Researcher: The target is an integral membrane protein from Fusarium, possibly just one domain of it.

Target sequence: MNENILHYGNQLIALVPGLIGLNLLVRPEATLQQMEYIIPSEPKARQLTRGLARVYGIRNVVIGSIGLNLSLTRDPKLINMIYLGGLAMCVTDGIVAKSVIGHGEWLHWVFAPICIAGVAANYYLS

Starting minibinder: SEEEESLEEALKEFVEIAYELFEQLVELLIESDDDDDDDDDDDDEELEDAYFDILDEKVDKLSKEVKKHLPEGSAAYAILYTYVKMLKAI

In silico complex, binder last:
């Protein structure tokens, strides 16, 4: 794989959490429902759920922004830190989904092989 | 190889549009300085409309980019088409 293909691929991957994060900020309940979560009907619980979804969203936006900027350095150590962080995130998100709602874990876990491939590809080219 | 060079150019164009999408959505949220009218929970609707206008425009451009530059049977087409489908699900 040539370095430019990997370079653009790294950016596309970093955009995933960034765009999901933006969607959580704008449509917190709809985005959680796409992740198969059930939105509580009790007003105070619903308000808390929207707030936590937005807190989740801004962290994803920050991670995506950092990932995009670090990908521009073409430094494999920095890029692999992003992929390892992404791996931890998607594995944990899937565990939480399985724990809380009993399903939806694979919506997150499909990104784990992608992160592993990213680490391997950046290591190979370094 | 000529295949890698063609893929590189397609990815570059695709990434430029996807990056522009991200930047425009971030800019939209920064410019949204709604001070929150406590009497109305619909203040997000105008933001949502603008957000989806930008998203729909860029996703359409990305979809056209995949069809325009890549053979439909190629692995690159399948990968970028899947990316577009993911964005449409957002």
């Amino acid at each position: 794989m040539n370095e430019n293909i990997l370079h653009y691929g790294n950016q596309l991957i970093a955009l995933v959490p960034g765009l999901i994060g933006l969607n959580l900020l704008v449509r917190p309940e709809a985005t959680l429902q796409q992740m198969e979560y059930i939105i509580p009907s009790e007003p105070k619980a619903r308000q808390l759920t929207r707030g936590l979804a937005r807190v989740y969203g801004i962290r994803n936006v920050v991670i995506g922004s950092i990932g995009l900027n670090l990908s521009l350095t073409r430094d494999p150590k920095l890029i692999n830190m992003i992929y390892l962080g992404g791996l931890a995130m998607c594995v944990t998100d899937g565990i939480v989904a399985k724990s809380v709602i009993g399903h939806g874990e694979w919506l997150h876990w499909v990104f784990a092989p992608i992160c592993i491939a990213g680490v391997a590809a950046n290591y190979y080219l370094s | 190889s000529e295949e890698e060079e063609s893929l590189e150019e397609a990815l570059k164009e695709f990434v430029e549009i996807a990056y522009e999408l991200f930047e425009q959505l971030v800019e939209l949220l920064i410019e949204s300085d709604d001070d929150d009218d406590d009497d109305d929970d619909d203040d997000d609707e105008e933001l949502e409309d603008a957000y989806f206008d930008i998203l729909d425009e860029k996703v359409d451009k990305l979809s056209k980019e995949v069809k325009k530059h890549l053979p439909e049977g190629s692995a690159a087409y399948a990968i970028l088409y899947t990316y577009v489908k993911m964005l449409k699900a957002i």

Modeller: All structures here are computed, so the effects on binding are estimates that no experiment has tested.

Researcher: What happens with Y51F, Y83F, L87K and A89E in the binder?

Modeller: The calculation strongly disfavors this variant and finds no reliable pose. Binder Y51 hydrogen-bonds to target N23, and binder Y83 to the backbone of target L12. Phenylalanine lacks the hydroxyl for either job, though the new charges could also be responsible.

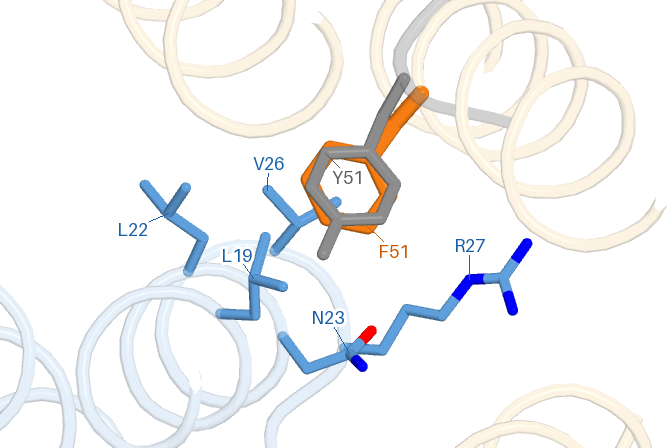
Binder swap Y51F near target L22, N23 and V26, with the old side chain gray, the new one orange and target residues blue. These views use one predicted model apiece and draw its polar contacts as dashes; the description keeps to bonds found in a majority of the models.

Researcher: Back on the starting design, what about L7W, L11V, M86E and A89Y?

Modeller: They are heavily disfavored. Tryptophan keeps the contact with target I5, but the shorter valine loses it. Glutamate gives up target V16, plausibly because a charge suits that nonpolar surface poorly, and binder position 89 loses its backbone hydrogen bond to target Q34.

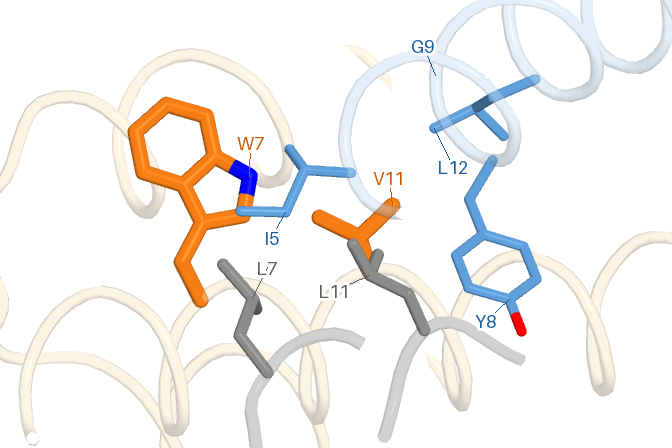
L11V and L7W with target I5, Y8 and L12.

Researcher: And K12M, F22L, Y51V and Y83M?

Modeller: The calculation goes strongly against them, and the pose shifts. Binder F22 spans target L15, G18, L19, L22 and L68, whereas leucine reaches only L19. Valine has no lasting contact, and methionine cannot replace the hydrogen bond of binder Y83. The lost aromatic bulk probably matters.

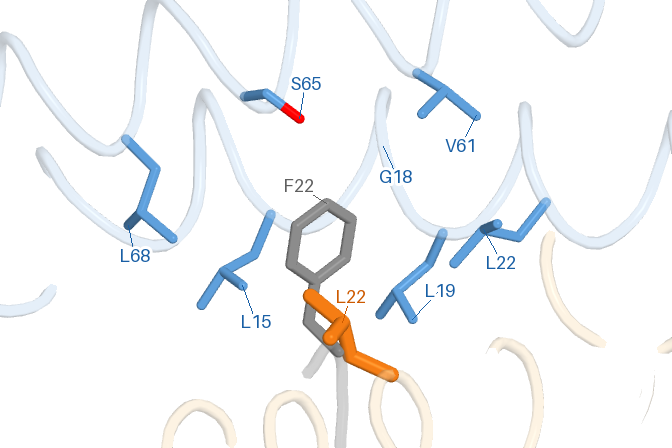
F22L among target L15, G18, L19, L22 and L68.

Researcher: What does D44E do alone?

Modeller: The calculation is essentially indifferent, so the starting design remains the running best. The aspartate's salt bridge to target R54 disappears, and glutamate finds no steady partner, suggesting that this bridge contributes little.

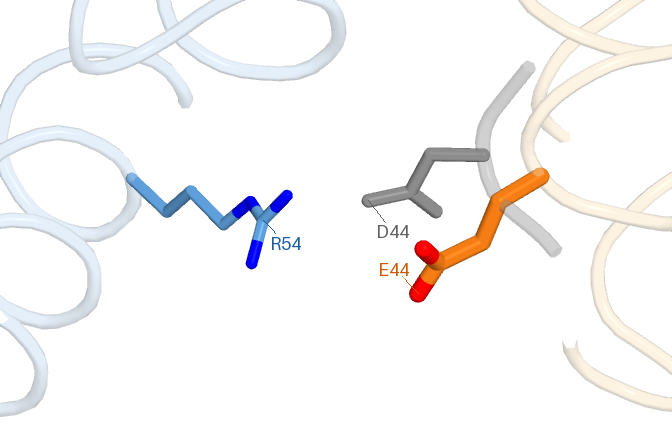
D44E and target R54.

Researcher: How about I90L, at the binder's C-terminus?

Modeller: It is favored by the calculation and becomes the running best. Leucine still rests against target N23, while its backbone hydrogen bonding moves from target N23 and Q34 to R27. Shifting the side-chain branch away from the backbone may let the terminus settle more comfortably.

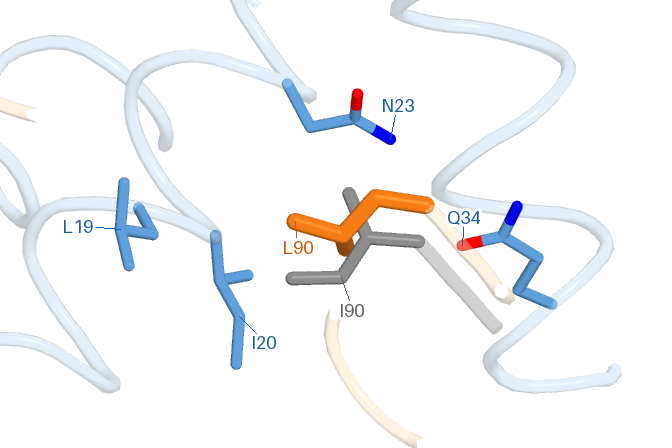
I90L beside target N23 and Q34.

Researcher: With L90 in place, what does D37P do?

Modeller: It leaves the prediction about level and is not kept. Neither residue at this binder loop position holds on to the target, which may explain why losing a charge and stiffening the backbone matter so little.

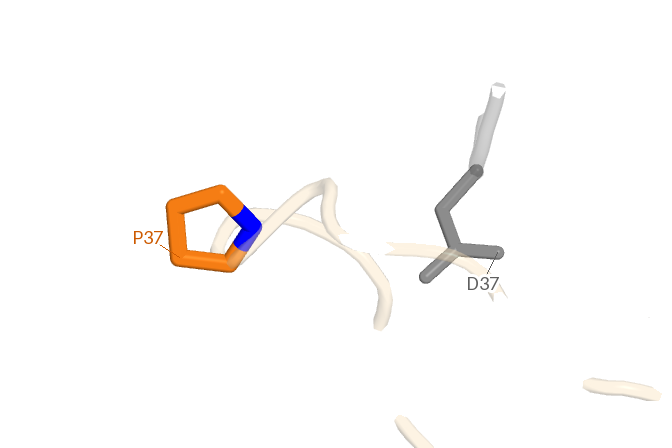
D37P, with the old binder laid onto the new pose and no target residue near enough to draw.

Researcher: Take F14I, Y19S, L29F and L90Q.

Modeller: That combination is sharply disfavored. Serine loses target L68, and phenylalanine at 29 loses target V26. Glutamine retains the backbone bond to target R27 but not the packing on N23. Binder Y83 also moves its hydrogen bond from target L12 to L15, so the cost may be spread widely.

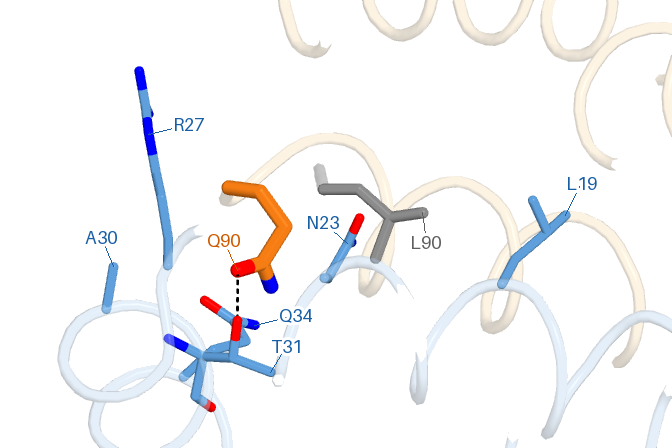
L90Q with target N23, R27 and Q34.

Researcher: What of E8D, L21M, L29F and L90W?

Modeller: The calculation disfavors them by a wide margin. Tryptophan trades target N23 for V16, L19 and I20, while binder Y51 loses its packing and backbone bond with N23. The large ring may disturb that corner. Aspartate also drops the hydrogen bonds to target N2 and N4.

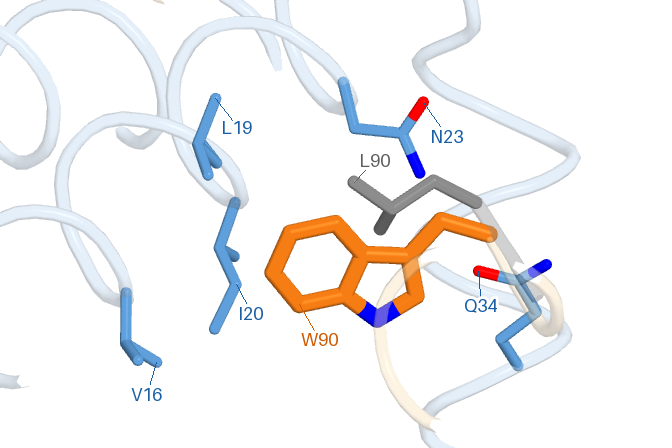
L90W near target V16, L19, I20 and N23.

Researcher: And E8N by itself?

Modeller: The calculation has no real preference, and the running best stands. Asparagine only grazes target N2 and N4, where glutamate makes hydrogen bonds. Binder E4 picks up a bond to target N2, which may compensate.

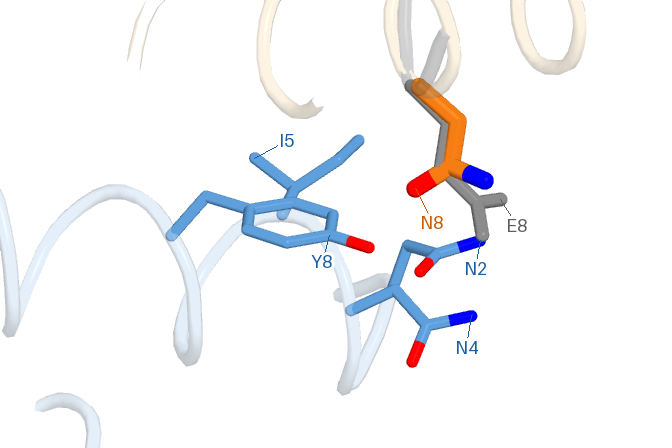
E8N with target N2, N4, I5 and Y8.

Researcher: How do K12L, L29Y, Y51F and L90D fare?

Modeller: They are strongly disfavored. The swaps at 12 and 29 preserve their contacts. Phenylalanine keeps the packing of binder Y51 but loses its hydrogen bonds to target N23, and aspartate leaves both target N23 and R27. A weaker hold around N23 is a plausible cause.

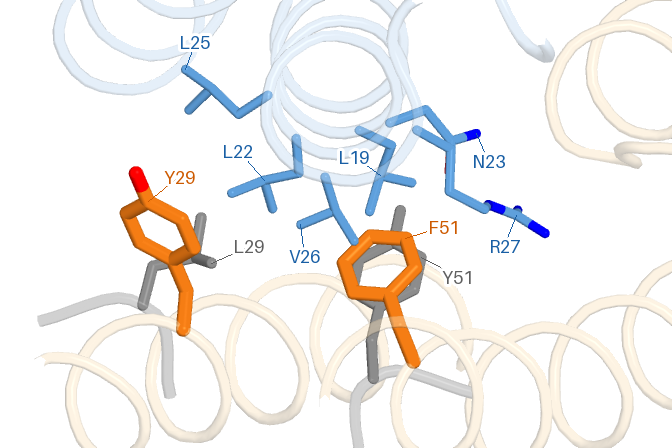
Y51F and L29Y with target L22, N23, L25 and V26.

Researcher: Consider D39M, D44E, F52L and M86F.

Modeller: The calculation favors this set, which joins L90 in the running best. Phenylalanine at 86 extends the packing from target V16 to I20, a natural fit for a broad nonpolar ring. Binder E44 now forms a salt bridge with target R50, and binder E48 with target R27. Leucine keeps the contact with R27, and methionine has no stable partner. No swap can take sole credit, and D44E alone was neutral earlier.

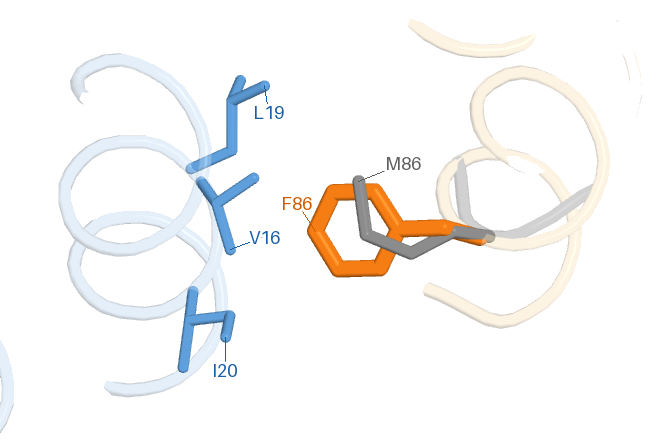
M86F with target V16, L19 and I20.

Researcher: From there, what about E4P, A18E, Y19F and L29F?

Modeller: This variant is heavily disfavored. Glutamate presses against target L12, L15 and L19, where burying a charge is probably costly. Phenylalanine at 19 keeps target L68, but the one at 29 again loses V26. Binder Y83 also loses its bond to the target backbone.

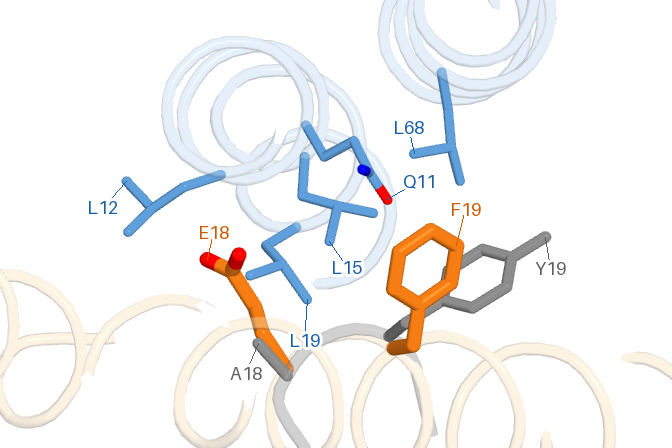
A18E and Y19F near target L12, L15, L19 and L68.

Researcher: Suppose the swaps are L11I, L25A, E48Y and L87F.

Modeller: The calculation comes down firmly against them. Tyrosine replaces the salt bridge to target R27 with a hydrogen bond, and isoleucine loses target I5. Binder E44 parts from target R50, and binder Y51 loosens on target L22 and N23. The new phenylalanine's packing on target L19 apparently cannot compensate.

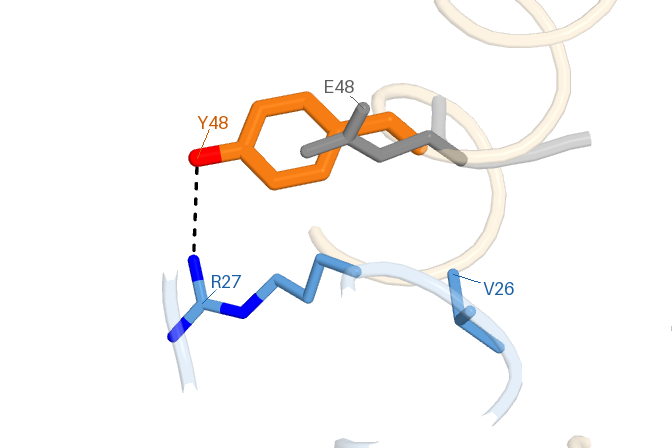
E48Y beside target V26 and R27.

Researcher: What does Y19V change?

Modeller: It is neither favored nor disfavored, and Y19 stays. Valine still touches target L68, so a modest nonpolar side chain seems sufficient here.

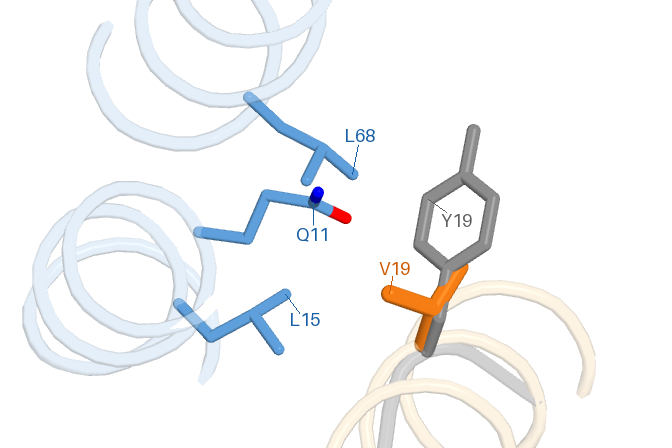
Y19V with target Q11, L15 and L68.

Researcher: How about A18L, E44D, Y83F and L90I?

Modeller: Together they are strongly disfavored. Phenylalanine still lies against target L12 and V16 but lacks the hydrogen bond, and aspartate loses target R50. Leucine at 18 meets target L15 while binder F22 loses target L19, perhaps through crowding. L90I also reverses a favored swap.

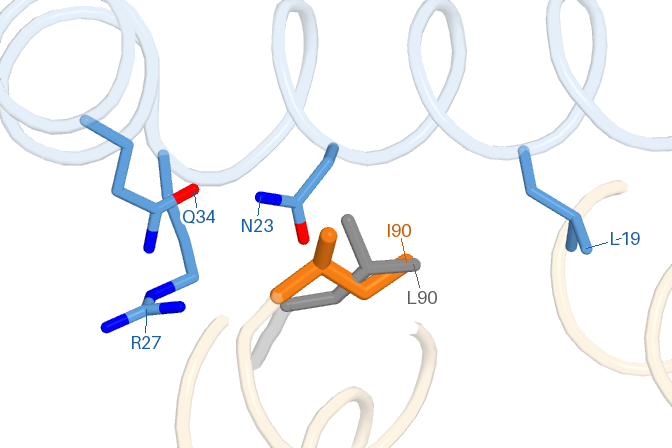
L90I with target N23, R27 and Q34.

Researcher: And E8L, A18F, Y19W and A89L?

Modeller: The calculation disfavors them greatly. Leucine at 8 trades a hydrogen bond to target N4 for more packing, phenylalanine meets target L12, L15 and L19, and tryptophan adds target Q11 and L72. Yet binder F22 loses target L19, and binder V26 loses target L22. The added bulk may displace existing packing.

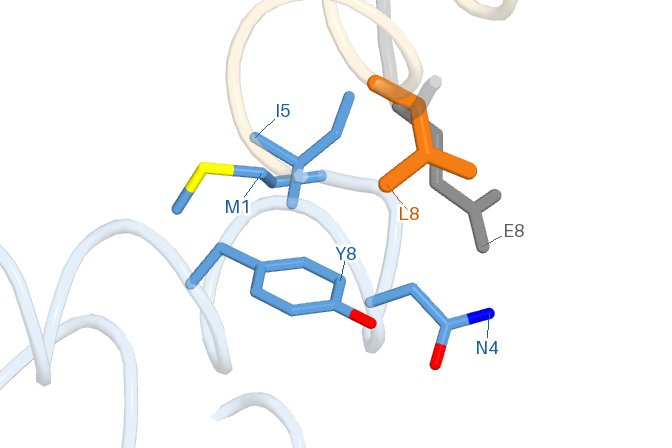
E8L with target N4, I5 and Y8.

Researcher: What happens with V15T?

Modeller: The prediction hardly moves, and V15 is retained. Threonine has nearly valine's shape and keeps the contacts with target Y8, Q11 and L12, suggesting that shape counts for more here than a little polarity.

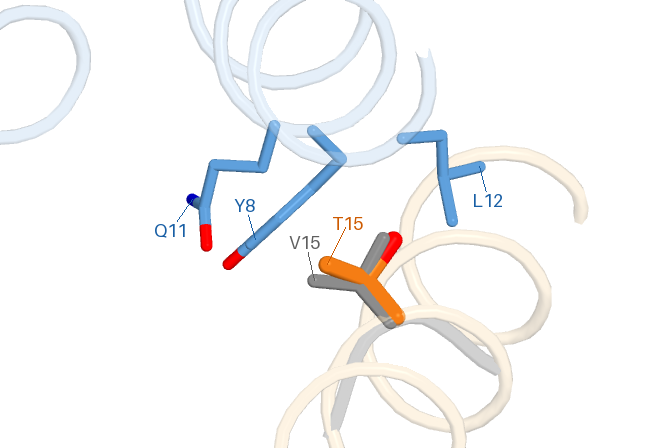
V15T against target Y8, Q11 and L12.

Researcher: What about E4H, L21W, E44R and Y83G?

Modeller: They are strongly disfavored by the calculation. Histidine touches target I5 and tryptophan keeps target L19, but arginine loses the bridge to target R50 and brings a like charge near R54. Glycine removes all the contacts of binder Y83. Repulsion and lost packing probably both contribute.

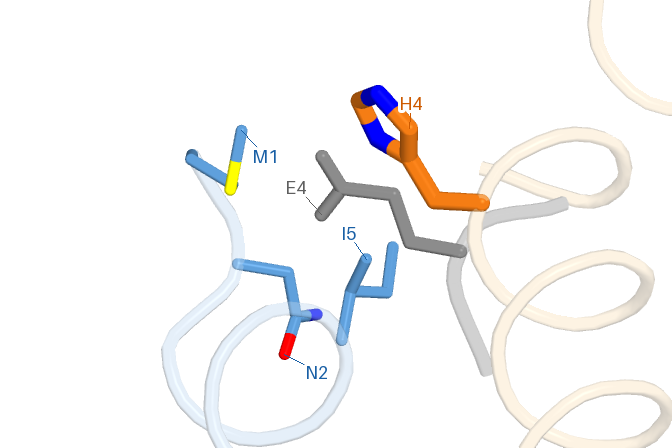
E4H with target M1, N2 and I5.

Researcher: Which design comes out best overall?

Modeller: The one carrying D39M, D44E, F52L, M86F and I90L. The calculation strongly favors it over the start, and its predicted interface is confident.

Final sequence: SEEEESLEEALKEFVEIAYELFEQLVELLIESDDDDDDMDDDDEEELEDAYLDILDEKVDKLSKEVKKHLPEGSAAYAILYTYVKFLKAL

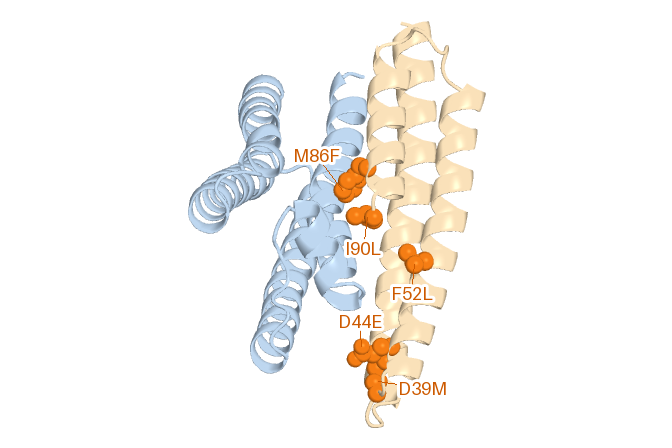
The final complex, with the target pale blue, the binder pale orange and the side chains that differ from the start as orange spheres.

Researcher: What does this target want from a binder?

Modeller: The predictions favor a long nonpolar face on the binder's first helix, including L11, F14, V15, F22, L25 and L29, laid along the target from I5 to V26. Binder F22 packs especially broadly, while the small A18 appears to leave it room.

They also favor tyrosines at binder positions 51 and 83, combining packing with hydrogen bonds to target N23 and the L12 backbone. Leucine beats isoleucine at binder position 90. The best design also has phenylalanine at 86 over target V16 and I20, and glutamates at 44 and 48 facing target R50 and R27. Binder positions 8, 15, 19 and 37 each tolerate the single swap tried there.

The predictions argue against removing those tyrosine hydroxyls, shrinking binder F22, enlarging binder A18 or L29, placing charges against the target's nonpolar surface, and putting a positive residue near its arginines. These cautions are inferences, because each comes from variants with several swaps at once.